The binder covers a mostly helical surface of a histidine kinase, where exposed nonpolar side chains lie among charged and polar ones. It has 65 residues and forms two helices. Every structure and binding outcome here comes from a model, not from a measurement.

Target: MASPSLVPEGPAIDFNHLERMTLGERGIEQEVLALFRTQLVDLLGRLEKLPREGMSLAHTLKGSARGVGAFAVGDAADQLERNLRAGVTVDADVATLRERVSDALQAIDERLRAR

Starting binder: MDKEKEKKLIKILDELDEFFDDVTEIVEKPEKADDDEEKKELKKEVRKAWRKYLKLWAKLLKLLQ

Modelled complex:
Amino acid sequence: MASPSLVPEGPAIDFNHLERMTLGERGIEQEVLALFRTQLVDLLGRLEKLPREGMSLAHTLKGSARGVGAFAVGDAADQLERNLRAGVTVDADVATLRERVSDALQAIDERLRAR
Amino acid sequence: MDKEKEKKLIKILDELDEFFDDVTEIVEKPEKADDDEEKKELKKEVRKAWRKYLKLWAKLLKLLQ
């Protein structure tokens, strides 16, 4: 049985955006993706523990994600940052961020293997 | 995380924010440039900027260990 067709909102990483942000420099693109992969793993792991510096970490993940074209991660990080600032419960925001990070990690791994 | 590490973290995060603004400004220049030599110089500028970013991120990860 074939899996049901899912049509998610936008790609996990907009690689056209990343190409623009690196002016088509393939080696720099690969270094940026490898670094972003590390950032995703480290920052998500820390944010899941809801540390005192959580707003700052979410802010940085938002900026990094938007800079490389991972806009779904950026949006989830933005929502998490806003709700942390408001002092409200963020369990759902962390869960959303985990999902978006998982999608981005898969896209990064596929991109780095193909190149 | 103690207060000294928190101050260093905030400073690094501010530098990272400024970097993304700087890179965006650099990459927007090629949309207005028709000169191949100008585009080549912008690519060098972008490469240099991203390598600075990688070094700054390495500092951040070391701080967060």

At the start, helix 1 runs past the target's S56, H59 and G63 toward R20, while helix 2 crosses the target's L23, I28, L35 and Q39 toward R46. Each round makes replacements in the baseline, meaning the best binder so far.

## Round 1

The replacements are I10L, L42Q and K43R. Binder I10 grazes target S56, L42 grazes target L23, and K43 lies against target L23 and E25. The predicted verdict is neutral, so the baseline stays.

L10 remains marginal, Q42 rests on target L23, and R43 forms a salt bridge with target E25 but leaves L23. These changes may simply offset one another.

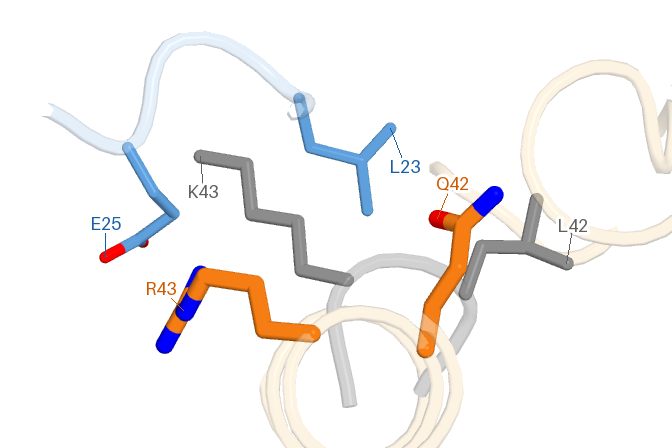
K43R and L42Q beside target L23 and E25, with old side chains gray, new ones orange and target residues blue. Each close-up shows one of several predicted models, with close polar atoms joined by dashes; the discussion ignores those that don't recur across predictions.

## Round 2

Next come E28D, L54G and W57H. Binder E28 has no stable contact, L54 meets target L35, and W57 spreads over target L35, Q39, L43 and T60. With these replacements, predicted binding improves, and all three are kept.

H57 touches and hydrogen-bonds to target Q39, G54 only brushes L35, and D28 stays free. A small polar ring may suit this partly polar patch better than tryptophan, though the credit can't be divided.

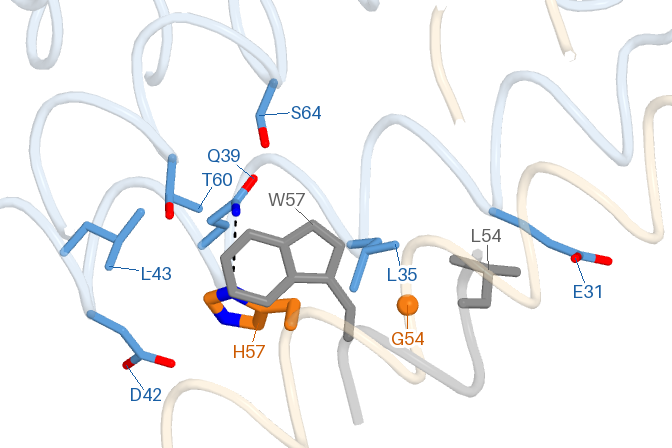
W57H and L54G with target E31, L35, Q39, D42, L43, T60 and S64.

## Round 3

P30F replaces a helix 1 residue with no lasting target contact. Given this replacement, modelled binding rises, and F30 joins the baseline.

The ring settles against target L23, while binder V46 loses target T22. Covering an exposed leucine is the likely benefit, and removing proline may also help the helix.

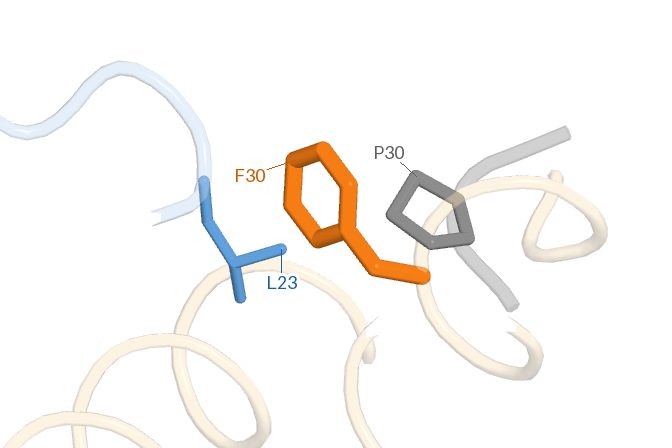
P30F beside target L23.

## Round 4

V27A shortens a helix 1 side chain touching target R20, M21 and L23. So, variant versus baseline: they are predicted to bind about the same, and valine stays.

Alanine retains only target R20, which suggests that valine's other contacts add little.

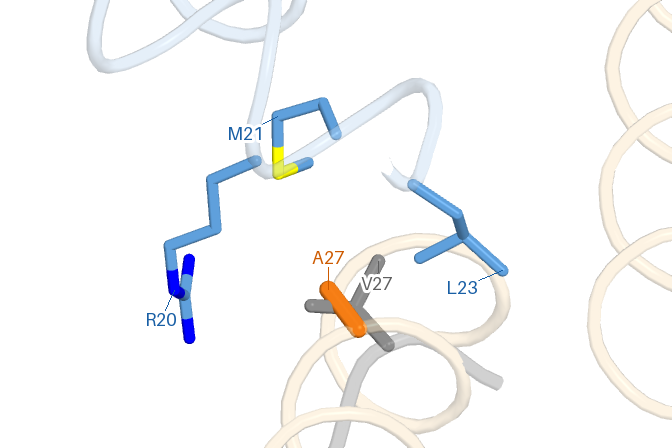
V27A with target R20, M21 and L23.

## Round 5

This round combines L9R, E31D and R47A. Binder L9 rests on target S56, and binder E31 lies against target R20 in a salt bridge. R47, on helix 2, touches target I28 and pairs with target E31. The computed verdict is a loss, and none is kept.

D31 preserves its salt bridge, but A47 keeps only target I28, and R9 just skims S56. Contacts from binder M1 to target E53 and binder L61 to target D42 also go. The missing charge pair and looser packing could both contribute.

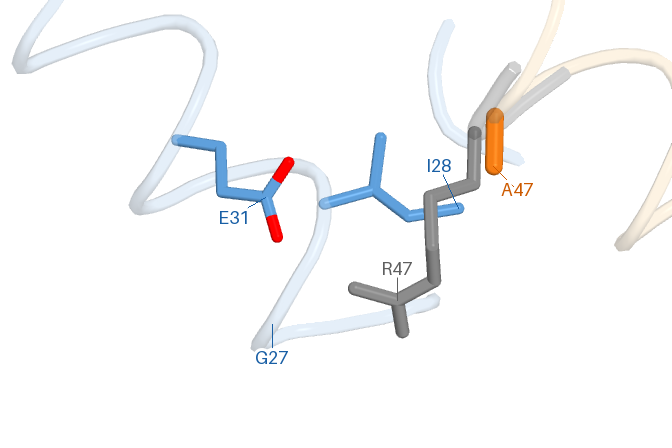
R47A with target G27, I28 and E31.

## Round 6

E6A changes a helix 1 residue with no regular target partner. With it, predicted binding holds steady, and the baseline is unchanged.

Alanine finds no partner either, as fits a position outside the interface.

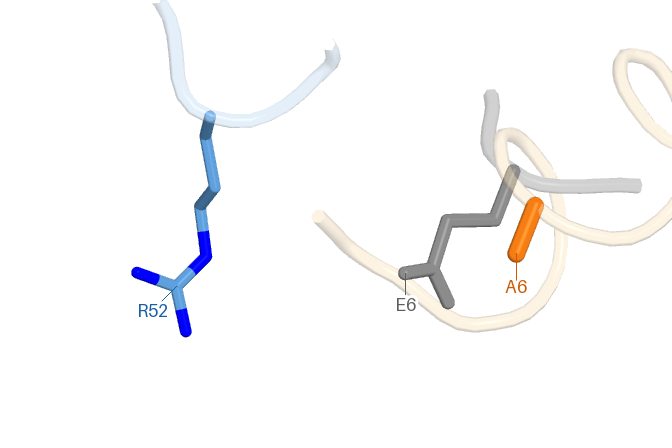
E6A with target R52.

## Round 7

Here we have L9A, I26M and R51K. Binder L9 touches target S56, while I26 and R51 graze target L23 and E31 respectively. Expected binding drops, so the set is discarded.

None of the new side chains holds a contact. Binder M1 also loses target E53, although R47 gains a salt bridge to target E25. Several small losses probably add up.

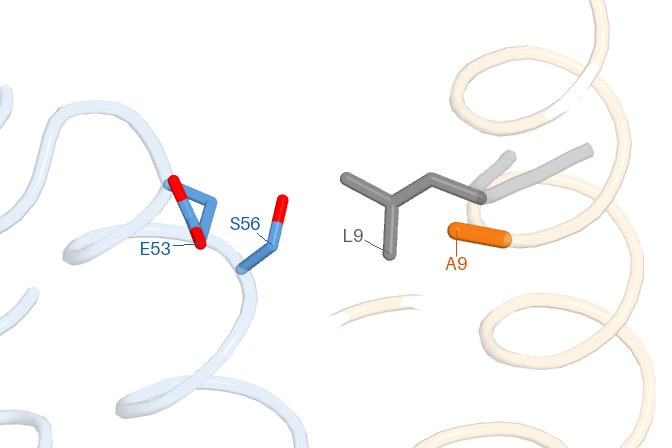
L9A with target E53 and S56.

## Round 8

L16M accompanies V27A. Binder L16 brushes target T60, and V27 meets target R20, M21 and L23. Variant and baseline are predicted to bind about equally, so neither replacement is adopted.

M16 sits more fully on target T60, and A27 again keeps only R20. Neither change appears to matter much.

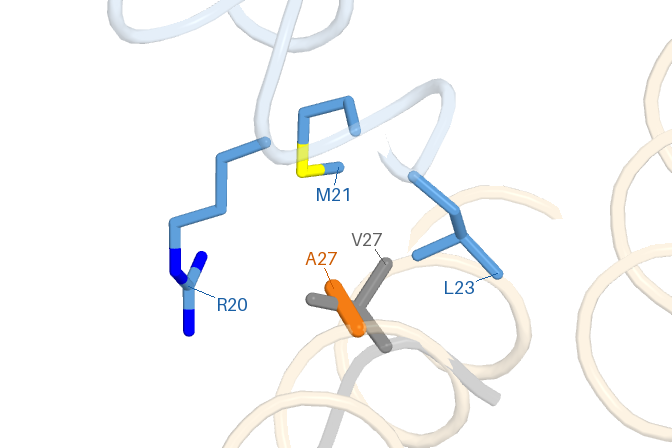
V27A against target R20, M21 and L23.

## Round 9

The set is F20K, F30I and R47K. Binder F20 covers target G63, S64 and G67, F30 covers target L23, and R47 meets target I28 and E31. The predicted verdict is a large loss, and the baseline stands.

K20 lies against target R66 and G67. I30 still touches target L23, and K47 keeps target I28 but pairs with E25. Binder V27 loses target L23, and K43 loses target E25. My main suspect is K20, which brings positive charge to a glycine-rich patch beside an arginine, but it isn't tested alone.

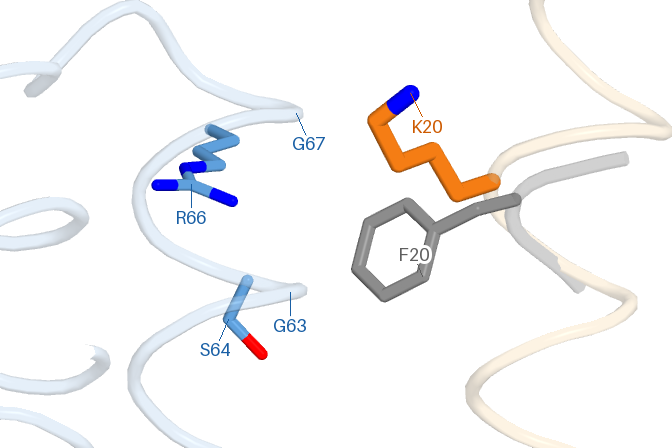
F20K with target G63, S64, R66 and G67.

## Round 10

Now take E6L, F30W and L61P. Binder E6 is free, F30 touches target L23, and L61, on helix 2, reaches target D42 and R46. With these, modelled binding weakens, and none carries forward.

L6 stays free and W30 keeps target L23, but P61 only skims D42. Contacts gained elsewhere, including binder W50 with target M21, don't compensate. Proline lacks the backbone NH a helix needs, making it a plausible cause.

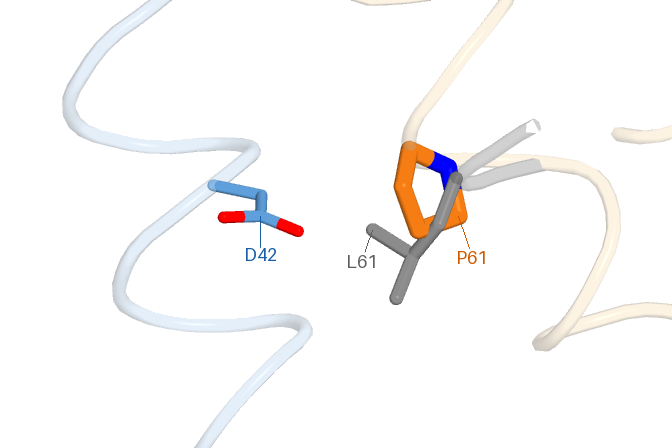
L61P beside target D42, with the old binder laid onto the new pose.

## Round 11

L13V comes with L61I. Binder L13 rests on target S56, and L61 on target D42 and R46. Predicted binding rises, and both enter the baseline.

V13 lightly touches target S56, H59 and T60, and I61 keeps only D42. Binder H57 moves its hydrogen bond from target Q39 to D42. The helices may seat differently, but the contacts don't clearly explain the gain.

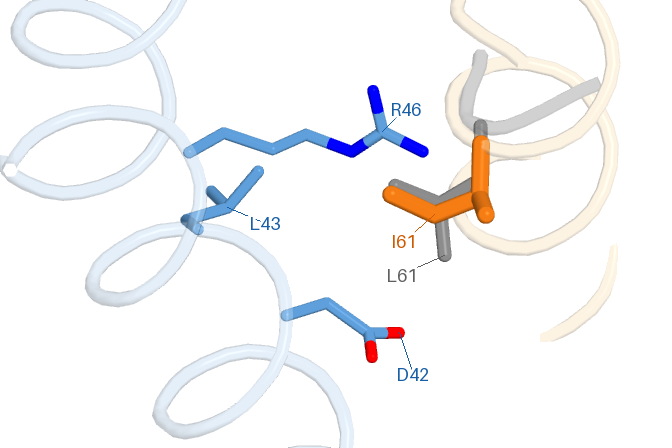
L61I with target D42, L43 and R46.

## Round 12

The replacements are I26P, R47N and L60I. Binder I26 grazes target L23, R47 meets target I28 and E31, and L60 lies on target L57. Against the baseline, the variant is predicted to bind more weakly and is dropped.

P26 has no contact, N47 just reaches target E25 and I28, and I60 brushes target T60. Neither position 47 nor binder R51 pairs with target E31 any longer. Lost salt bridges and a proline within helix 1 are both reasonable explanations.

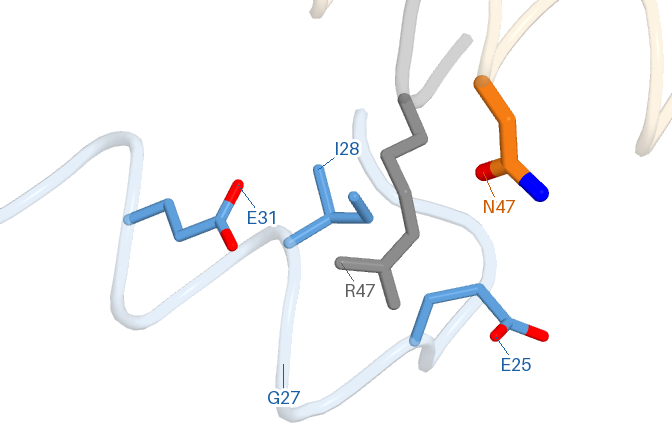
R47N with target E25, G27, I28 and E31.

## Round 13

This round tries L16Q, D17G and H57E. Binder L16 grazes target T60, D17 hydrogen-bonds to target H59, and H57 touches target Q39, D42 and L43, bonding to D42. The computed verdict is a loss, so the baseline remains.

Q16 hydrogen-bonds to target T60, but G17 loses H59. E57 shifts to target L35 and Q39, bonding to the latter. An acid near target D42 may be repelled, and glycine may loosen helix 1.

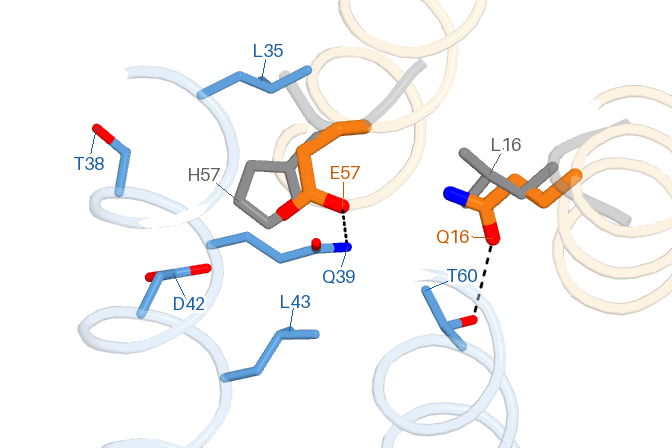
H57E and L16Q with target L35, T38, Q39, D42, L43 and T60.

## Round 14

V27A is tried on the current baseline, where valine still touches target R20, M21 and L23. With it, expected binding holds steady, and valine is retained.

Alanine reaches both target R20 and M21 this time, so a methyl group seems to be enough here.

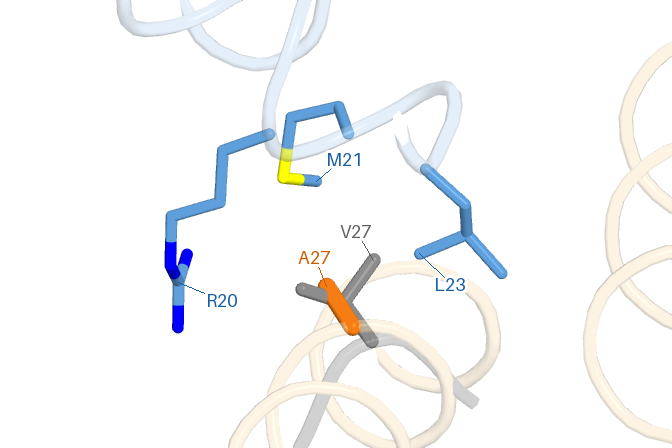
V27A next to target R20, M21 and L23.

## Round 15

V13S, V27Q and R47W go in together. Binder V13 skims target S56, H59 and T60, V27 meets target R20, M21 and L23, and R47 meets target I28 and E31. Predicted binding drops sharply, and the set is rejected.

S13 hydrogen-bonds to target H59, while binder D17 loses that bond. Q27 leaves target M21. W47 lies across target E25, G27 and I28, bonding to E25 but giving up the salt bridge. Binder E31 also stops pairing with target R20, and binder K5 nears the like-charged target R46. The new hydrogen bonds apparently can't repay this wider disruption.

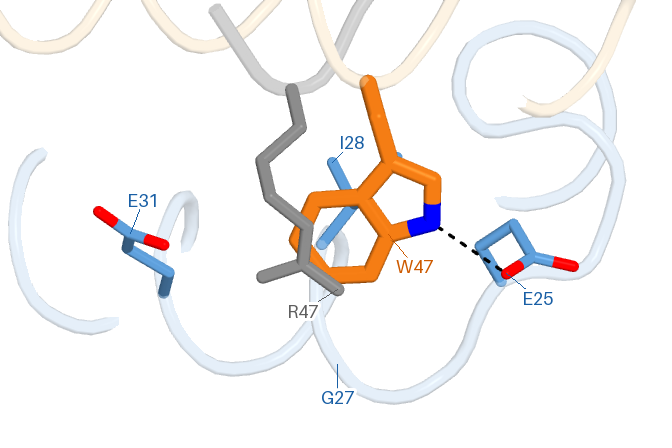
R47W with target E25, G27, I28 and E31.

## Round 16

The set is F20L, K48Q and Y53H. Binder F20 covers target G63, S64 and G67, and K48 is free. Y53 touches target L35, Q39 and S64, hydrogen-bonding to Q39. So, variant versus baseline: the variant is predicted to bind more tightly and takes over.

H53 keeps target L35 and hydrogen-bonds to both Q39 and S64. L20 only grazes target G63 and G67, and Q48 stays free. Histidine's fit between two polar partners may explain the gain, though it isn't isolated.

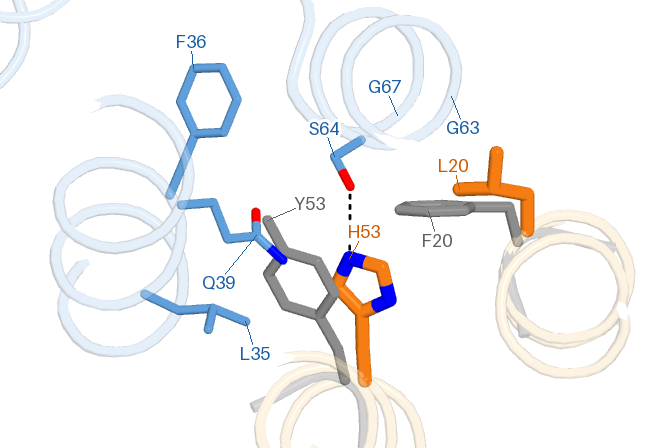
Y53H and F20L with target L35, F36, Q39, G63, S64 and G67.

## What the target wants

The best design is the round 16 variant, predicted to bind far better than the start, with a confidently modelled interface. It carries L13V, F20L, E28D, P30F, K48Q, Y53H, L54G, W57H and L61I.

Final binder: MDKEKEKKLIKIVDELDEFLDDVTEIVDKFEKADDDEEKKELKKEVRQAWRKHGKLHAKLIKLLQ

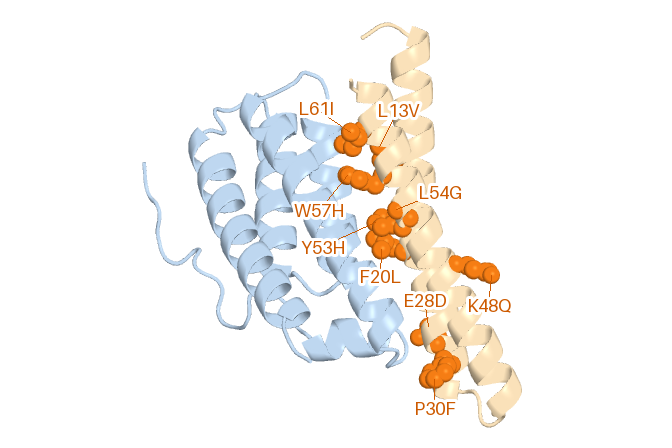
The final complex, with the target pale blue, the binder pale orange and side chains that differ from the start as orange spheres.

The predictions favor nonpolar cover for target L23, supplied by binder V27, V46 and F30, the only improvement isolated here. Binder W50, never varied, touches target V32 and V68 and hydrogen-bonds to the backbone of M21. Binder L9, L60, I61 and L64 add packing at the other end.

Around target Q39, D42 and S64, they favor compact hydrogen-bonding rings, with histidines at binder positions 53 and 57. Binder D17 serves target H59. Charges are complementary: binder D28 and E31 face target R20, binder K43 faces target E25, and binder R47 and R51 face target E31. Every variant lacking R47 fares worse in the models, though always with other replacements present.

Binder positions 6 and 27 tolerate alanine, and position 20 accepts leucine. On the evidence of combined replacements, the predictions argue against lysine at 20, glycine at 17, an acid at 57, giving up leucine at 9, and proline within either helix.